Editing a minibinder against a carrier domain-containing protein

Target, a carrier domain-containing protein: MSTTAREAVAEIWAEVLGTSIDEESDFFLLGGHSLLATQMVARLEAALGVKVTMREVLEYPEFGEFADLVTQRVDTAAPTA

Starting binder: SEEREFFRLLNIVFAGFILSREELEEFFEEEEGSGSWREEIRSALRELERLIESNPELRRKFEETVRQFLRDLLQ

Here is the predicted structure of the unmutated complex.
């Protein structure tokens, strides 16, 4: 079964941060930092084919908002036709 | 919150240690070679210093988070 974009983000965050992730999880409050953020962004590009900037990680540090951003970007990049 | 602002500022500073100059220019949306990202990082450092001087819990978090960041860099 295919993993949704949102599920992929949650899995990557859980692996990078070493903890479970919910909608209110904050990347930096859970022990993340900029180096881990670059690793997380690189893994997202590898898994989903979308680019996310460091500014966006800092601006949207909560999982729900961040996952929404990523999902929308995946949906926009995917051919609808 | 003050804690969320603290972590945002700290991670701007950390970005200065790990991002290339080209990546920093992109991050701060500045013209190539302008160098204004240096002042953004200096400003973040000044505000961090203010926060940790006024809040012992943030000082402790600063020390702990810097230690973890450095450990991860050395892996």

All structures and binding effects described here are computed predictions rather than measurements.

1. Q: The starting design is the first baseline. On its helix 1, Phe14 rests against target His33. What does Phe14→Tyr do?

A: Predicted binding is greatly reduced, and the edit is dropped. Tyr14 still lies against His33, so the contacts do not explain the loss. The added hydroxyl may be costly to bury without a partner.

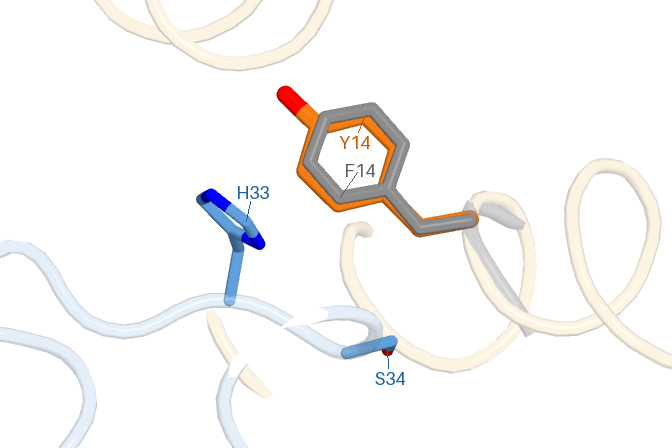
Phe14→Tyr beside target His33 and Ser34, with the old side chain gray, the new one orange and target residues blue. The close-ups each come from a single predicted structure, whose polar contacts are dashed; the description keeps to bonds found in a majority of the models.

2. Q: Binder Asn11, on helix 1, contacts target Phe28 and His33 and hydrogen-bonds with Ser34, while binder loop residue Glu29 grazes target Arg55. How does Asn11→Leu with Glu29→Arg fare?

A: The calculation strongly disfavors the pair, and the baseline stands. No reliable bound structure emerges. Leucine's side chain cannot form hydrogen bonds, and Arg29 could repel target Arg55, so either edit may be responsible.

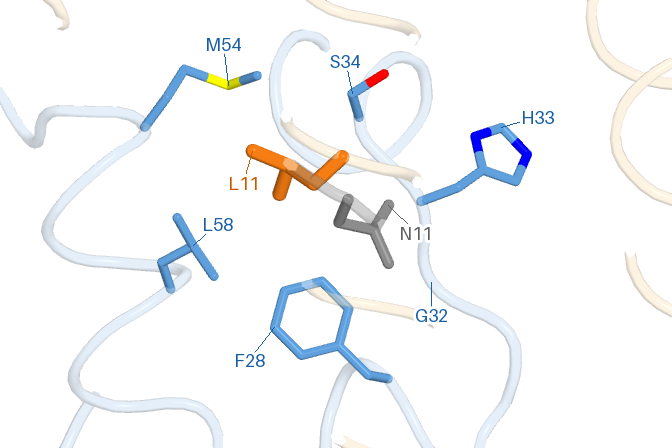
Asn11→Leu among target residues including Phe28, His33 and Ser34.

3. Q: On binder helix 4, Phe69 lies against target His33 and Leu35. What follows from Phe69→Thr?

A: Predicted affinity falls sharply, so Phe69 stays. The binder can no longer be placed with confidence. Threonine is probably too short and polar to cover the surface that the phenyl ring covers.

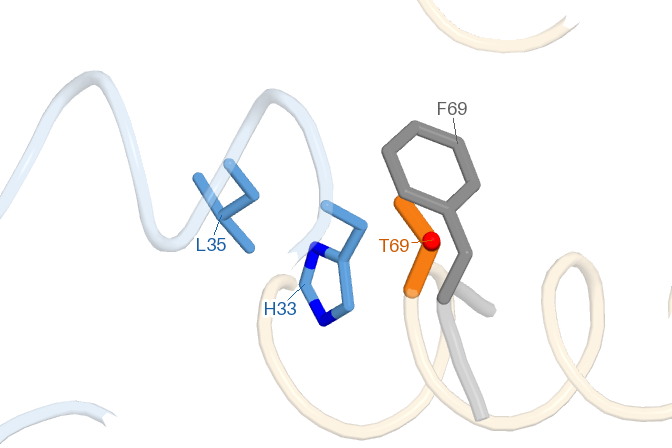
Phe69→Thr with target His33 and Leu35.

4. Q: Binder Phe14 meets target His33, and its helix 1 neighbor Ala15 just reaches target Ser34. What happens with Phe14→Lys and Ala15→His?

A: Predicted binding is much reduced, and neither edit is kept. The modelled complex is too uncertain to show new contacts. A charge at position 14 or a bulky polar ring at position 15 could be hard to accommodate, but the effects cannot be separated.

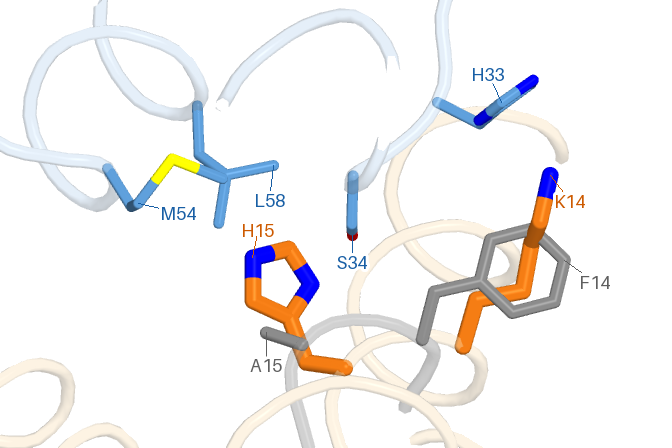
Phe14→Lys and Ala15→His with target His33, Ser34, Met54 and Leu58.

5. Q: Further along binder helix 1, Ile18 sits against target Ser34 and Leu35. How does Ile18→Met fare together with Phe14→Gln, which replaces the ring beside target His33?

A: The pair is predicted to destabilize the complex severely and is discarded. No dependable binding arrangement is found. Glutamine adds polarity and methionine adds flexibility, and either might loosen the fit.

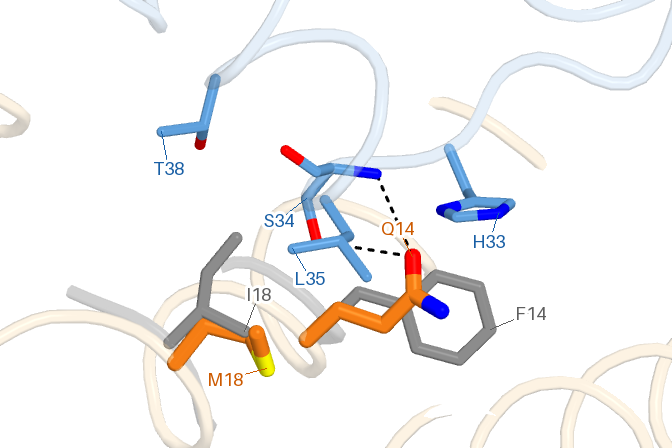
Phe14→Gln and Ile18→Met with target His33, Ser34, Leu35 and Thr38.

6. Q: The baseline still has Phe14 against target His33. What is the effect of Phe14→Leu alone?

A: Predicted binding is improved, and this candidate becomes the baseline. Leu14 only brushes target His33 and Ser34, so closer contact does not explain the gain. A smaller nonpolar side chain may let neighboring residues settle better, which would fit the losses in candidates carrying tyrosine, lysine or glutamine here.

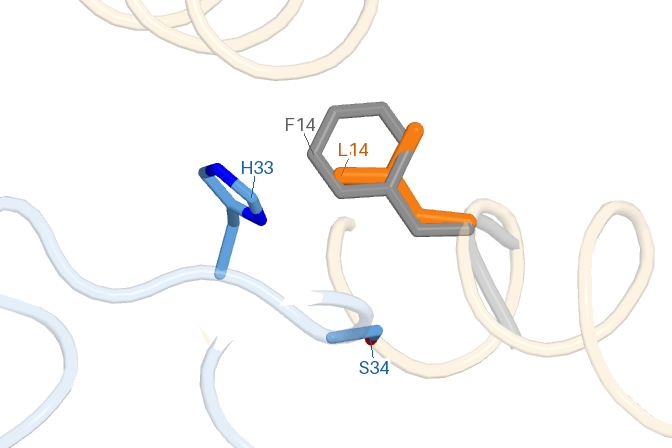
Phe14→Leu with target His33 and Ser34.

7. Q: Binder Phe69 covers target His33 and Leu35 from helix 4. What does Phe69→Ile do?

A: It is heavily disfavored by the calculation, and the baseline holds. As with threonine, the binder has no trustworthy placement. Hydrophobicity alone seems insufficient: both replacements are shorter and branch near the backbone, so the ring's reach or flat face probably matters.

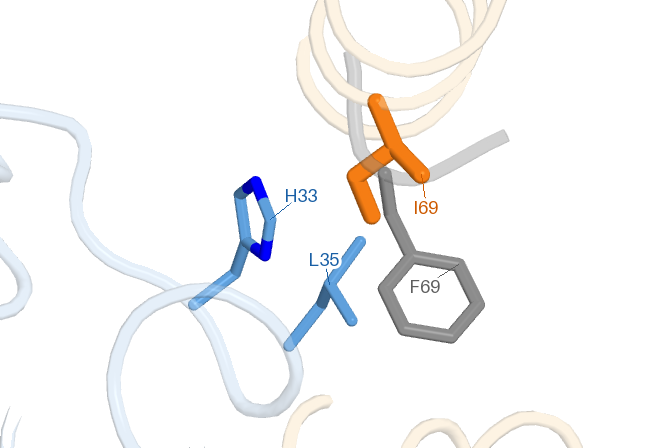
Phe69→Ile with target His33 and Leu35.

8. Q: Binder Phe7, on helix 1, contacts target Phe28 and Leu29, and binder Leu73, on helix 4, contacts target Leu35. What comes of Phe7→Trp with Leu73→Glu?

A: Predicted affinity falls steeply, and both edits are dropped. New contacts cannot be assigned reliably. Tryptophan may be too large for its patch, and glutamate would put a charge against a nonpolar leucine, but neither effect is isolated.

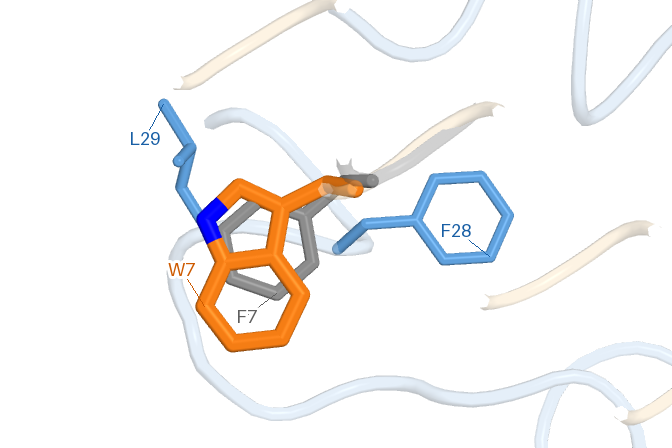
Phe7→Trp with target Phe28 and Leu29.

9. Q: On binder helix 2, Phe27 lies against target Met54, Arg55 and Leu58, while Gln68 on helix 4 skims target His33. How does Phe27→Ile with Gln68→Ser compare with the baseline?

A: The calculation favors the pair, and both edits carry forward. Ile27 meets the same target residues as the ring did, and Ser68 remains marginal to His33, so the contacts leave the gain unexplained. Isoleucine may fit this helical surface more comfortably, though the serine could also contribute.

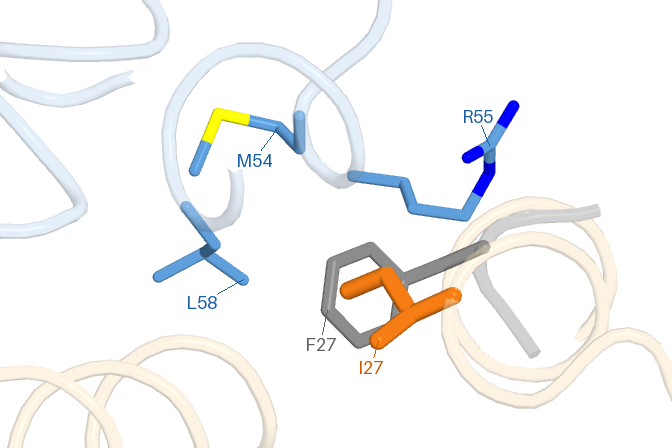
Phe27→Ile with target Met54, Arg55 and Leu58.

10. Q: On binder helix 1, Arg8 lightly touches target Leu58, and Ile18 rests on target Ser34 and Leu35. What do Arg8→Val and Ile18→Gly do together?

A: They are predicted to destabilize the complex greatly and are not retained. No convincing bound structure results. Glycine removes a packing side chain, and both new residues suit a helix less well than the old ones, so lost contact and a weaker helix are both plausible causes.

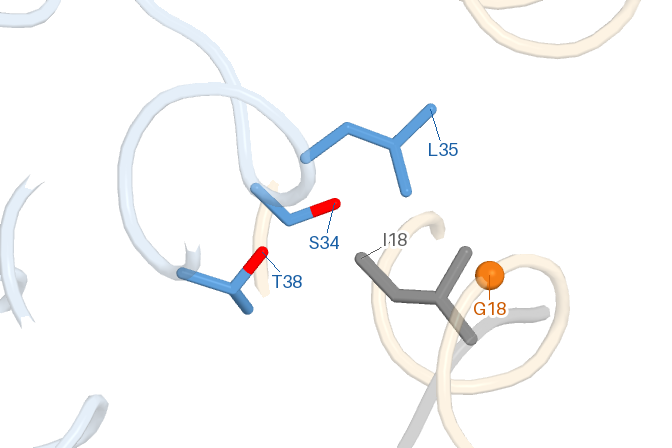
Ile18→Gly with target Ser34, Leu35 and Thr38.

11. Q: With binder Ile18 still against target Ser34 and Leu35, how does Ile18→Met fare on its own?

A: Predicted binding is reduced, so isoleucine remains. Met18 reaches the same target residues, which suggests that isoleucine's compact, less flexible shape is the advantage. The loss is milder than in candidate 5, hinting that Gln14 contributed there, although the baselines differ.

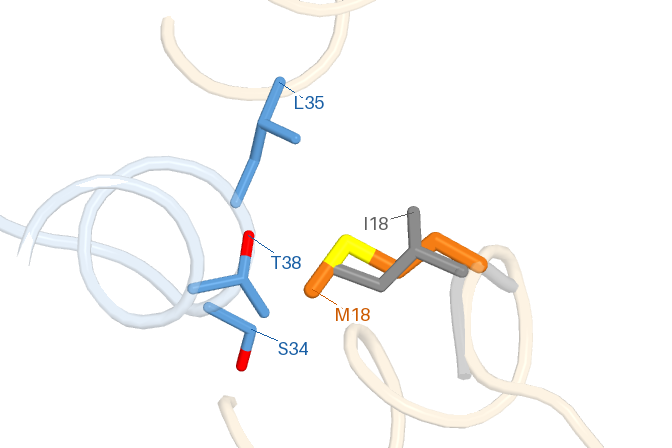
Ile18→Met with target Ser34, Leu35 and Thr38.

12. Q: Ala15, on binder helix 1, makes only glancing contact with target Ser34. What results from Ala15→Leu?

A: Predicted binding is essentially unchanged, and the baseline keeps alanine. Leu15 presses against target Ser34 and Met54, but binder Leu19 loses target Met54 and binder Ile27 loses target Leu58. The larger side chain appears to trade existing contacts for new ones.

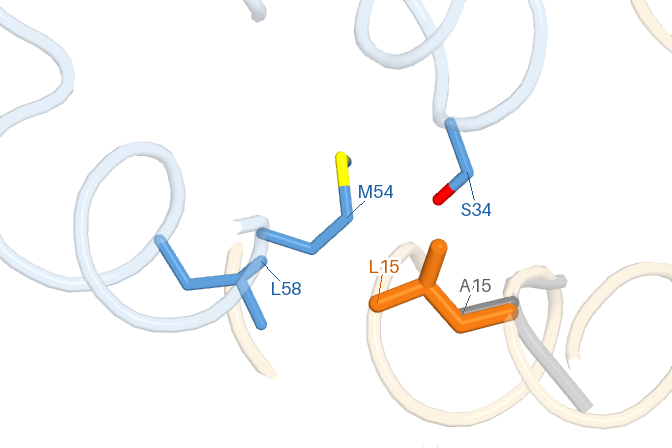
Ala15→Leu with target Ser34, Met54 and Leu58.

13. Q: Glu49, on binder helix 3, has no persistent contact with the target. What does Glu49→Gln do?

A: Predicted affinity stays about level, and the edit is not adopted. Gln49 makes no lasting contact either, so the charge at this position probably matters little to the interface.

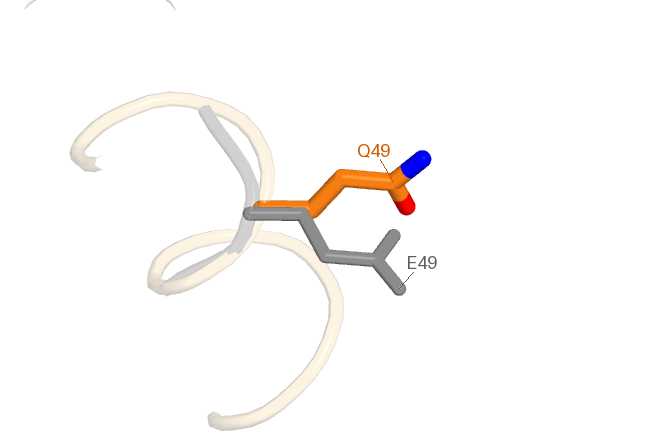
Glu49→Gln, with no target residue near enough to be drawn.

14. Q: Binder Phe7 sits against target Phe28 and Leu29, and Glu26 on binder helix 2 leans on target Thr53. What is the result of Phe7→Leu with Glu26→Asp?

A: Predicted affinity rises, making this candidate the baseline. Leu7 keeps the ring's partners, while binder Asp26 forms a salt bridge and a backbone hydrogen bond with target Arg55. Binder Glu29 also comes near target Glu59, a possible repulsion. The shorter acid may be better placed to meet Arg55, but the credit cannot be divided between the edits.

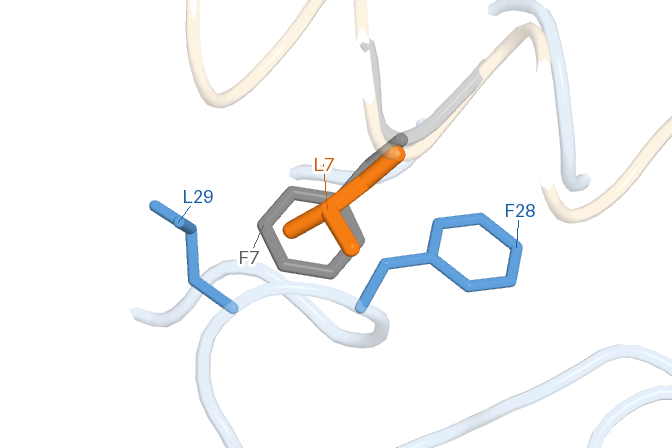
Phe7→Leu with target Phe28 and Leu29.

15. Q: Binder Ile27 now contacts target Arg55 and Leu58, while Phe62 on binder helix 4 has no consistent target partner. How does Ile27→Phe with Phe62→Val fare?

A: The calculation strongly disfavors this candidate, leaving the baseline in place. Phe27 contacts target Met54 instead, the salt bridge from binder Asp26 to target Arg55 disappears, and binder Glu29 moves away from target Glu59. The ring may displace helix 2, consistent with candidate 9, but Val62 could also disturb the binder's own packing.

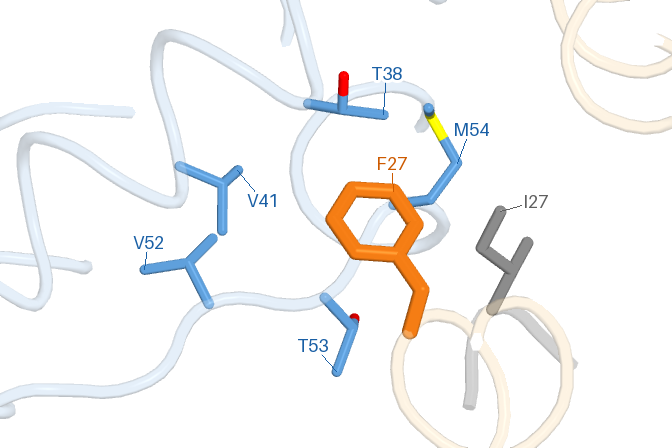
Ile27→Phe, with the old binder overlaid on the new pose, near target Thr38, Val41, Val52, Thr53 and Met54.

16. Q: Binder loop residue Leu19 touches target Met54, and Asp72 on helix 4 both rests against and hydrogen-bonds to target His33. What follows from Leu19→His with Asp72→Ser?

A: Predicted binding is sharply reduced, and both edits are set aside. His19 still meets Met54. Ser72 keeps a hydrogen bond to His33 but now lies against target Leu35, and binder Ile27 loses target Leu58. Histidine may be too polar a partner for methionine, or neutral serine a weaker partner for His33 than aspartate.

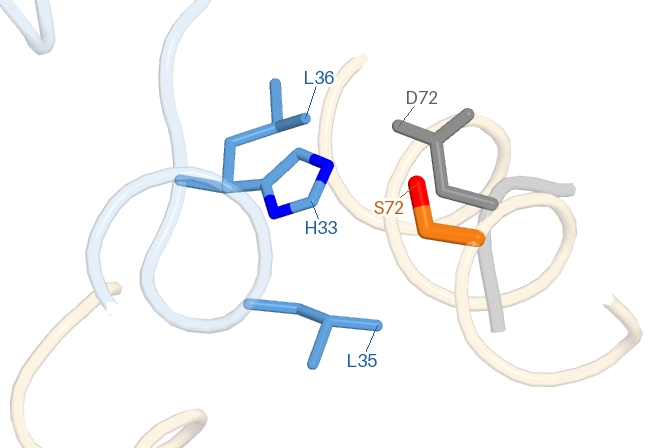
Asp72→Ser with target His33, Leu35 and Leu36.

17. Q: Binder Ala15 grazes target Ser34, and binder loop residue Asn55 makes no regular target contact. What do Ala15→Leu and Asn55→Asp do to this baseline?

A: Predicted affinity falls, and neither edit is kept. Leu15 again meets target Ser34 and Met54, while binder Asp55 gains no stable partner. Binder Ile27 loses target Leu58, binder Asp26 loses its salt bridge to target Arg55, and binder Glu29 draws away from target Glu59. Leu15 may cost more than in candidate 12 because that salt bridge is now there to lose, although an effect of Asp55 cannot be excluded.

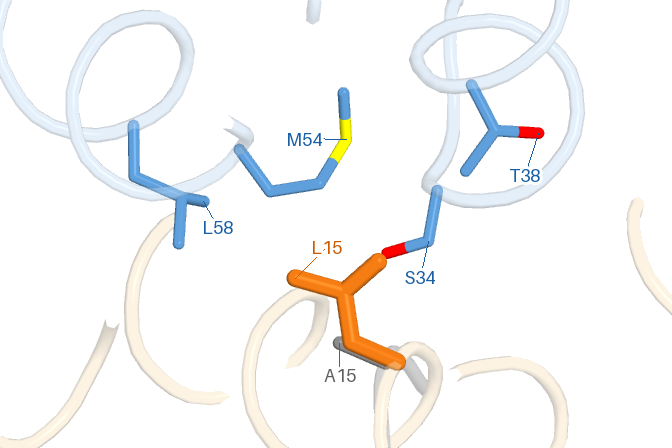
Ala15→Leu with target Ser34, Thr38, Met54 and Leu58.

The best design overall is candidate 14: SEEREFLRLLNIVLAGFILSREELEDIFEEEEGSGSWREEIRSALRELERLIESNPELRRKFEETVRSFLRDLLQ

It carries Phe7→Leu, Phe14→Leu, Glu26→Asp, Phe27→Ile and Gln68→Ser. Its predicted binding is greatly improved over the start, and its interface is modelled with confidence.

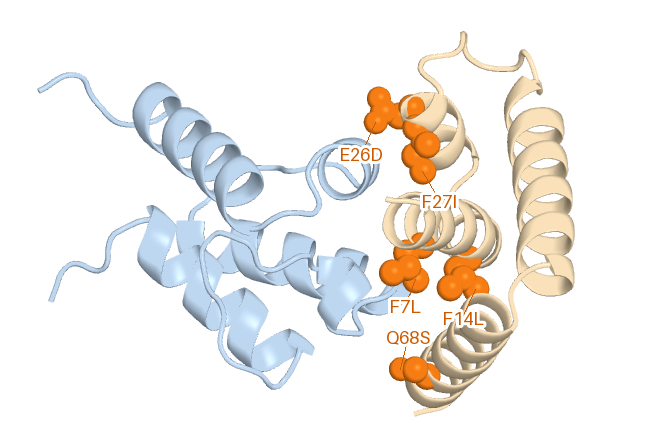
The whole final complex, with the target pale blue, the binder pale orange and side chains that differ from the start as orange spheres.

The predictions favor a binder that surrounds target His33, Ser34 and Leu35 with hydrogen bonds and nonpolar packing. Binder Asn11 and Asp72 supply the hydrogen bonds, while an aromatic Phe69, a branched Ile18 and a nonpolar Leu73 supply the packing. Beside them, position 14 does best with leucine. Single edits support the preferences at positions 14, 18 and 69, whereas the others rest on modelled contacts and paired edits.

On the neighboring surfaces, the favored designs use medium aliphatic side chains: binder Leu7 against target Phe28 and Leu29, Leu19 against target Met54, and Ile27 against target Arg55 and Leu58. Salt bridges complete the modelled interface, joining binder Asp26 and Glu29 to target Arg55, and binder Arg4 to target Glu62.

The predictions argue against tyrosine at binder position 14, short branched residues at 69 and methionine at 18, and they show no benefit from enlarging Ala15. Less certainly, they discourage large rings at 7 and 27, polar or charged replacements at nonpolar contacts, replacing Asn11 or Asp72, and edits that separate binder Asp26 from target Arg55.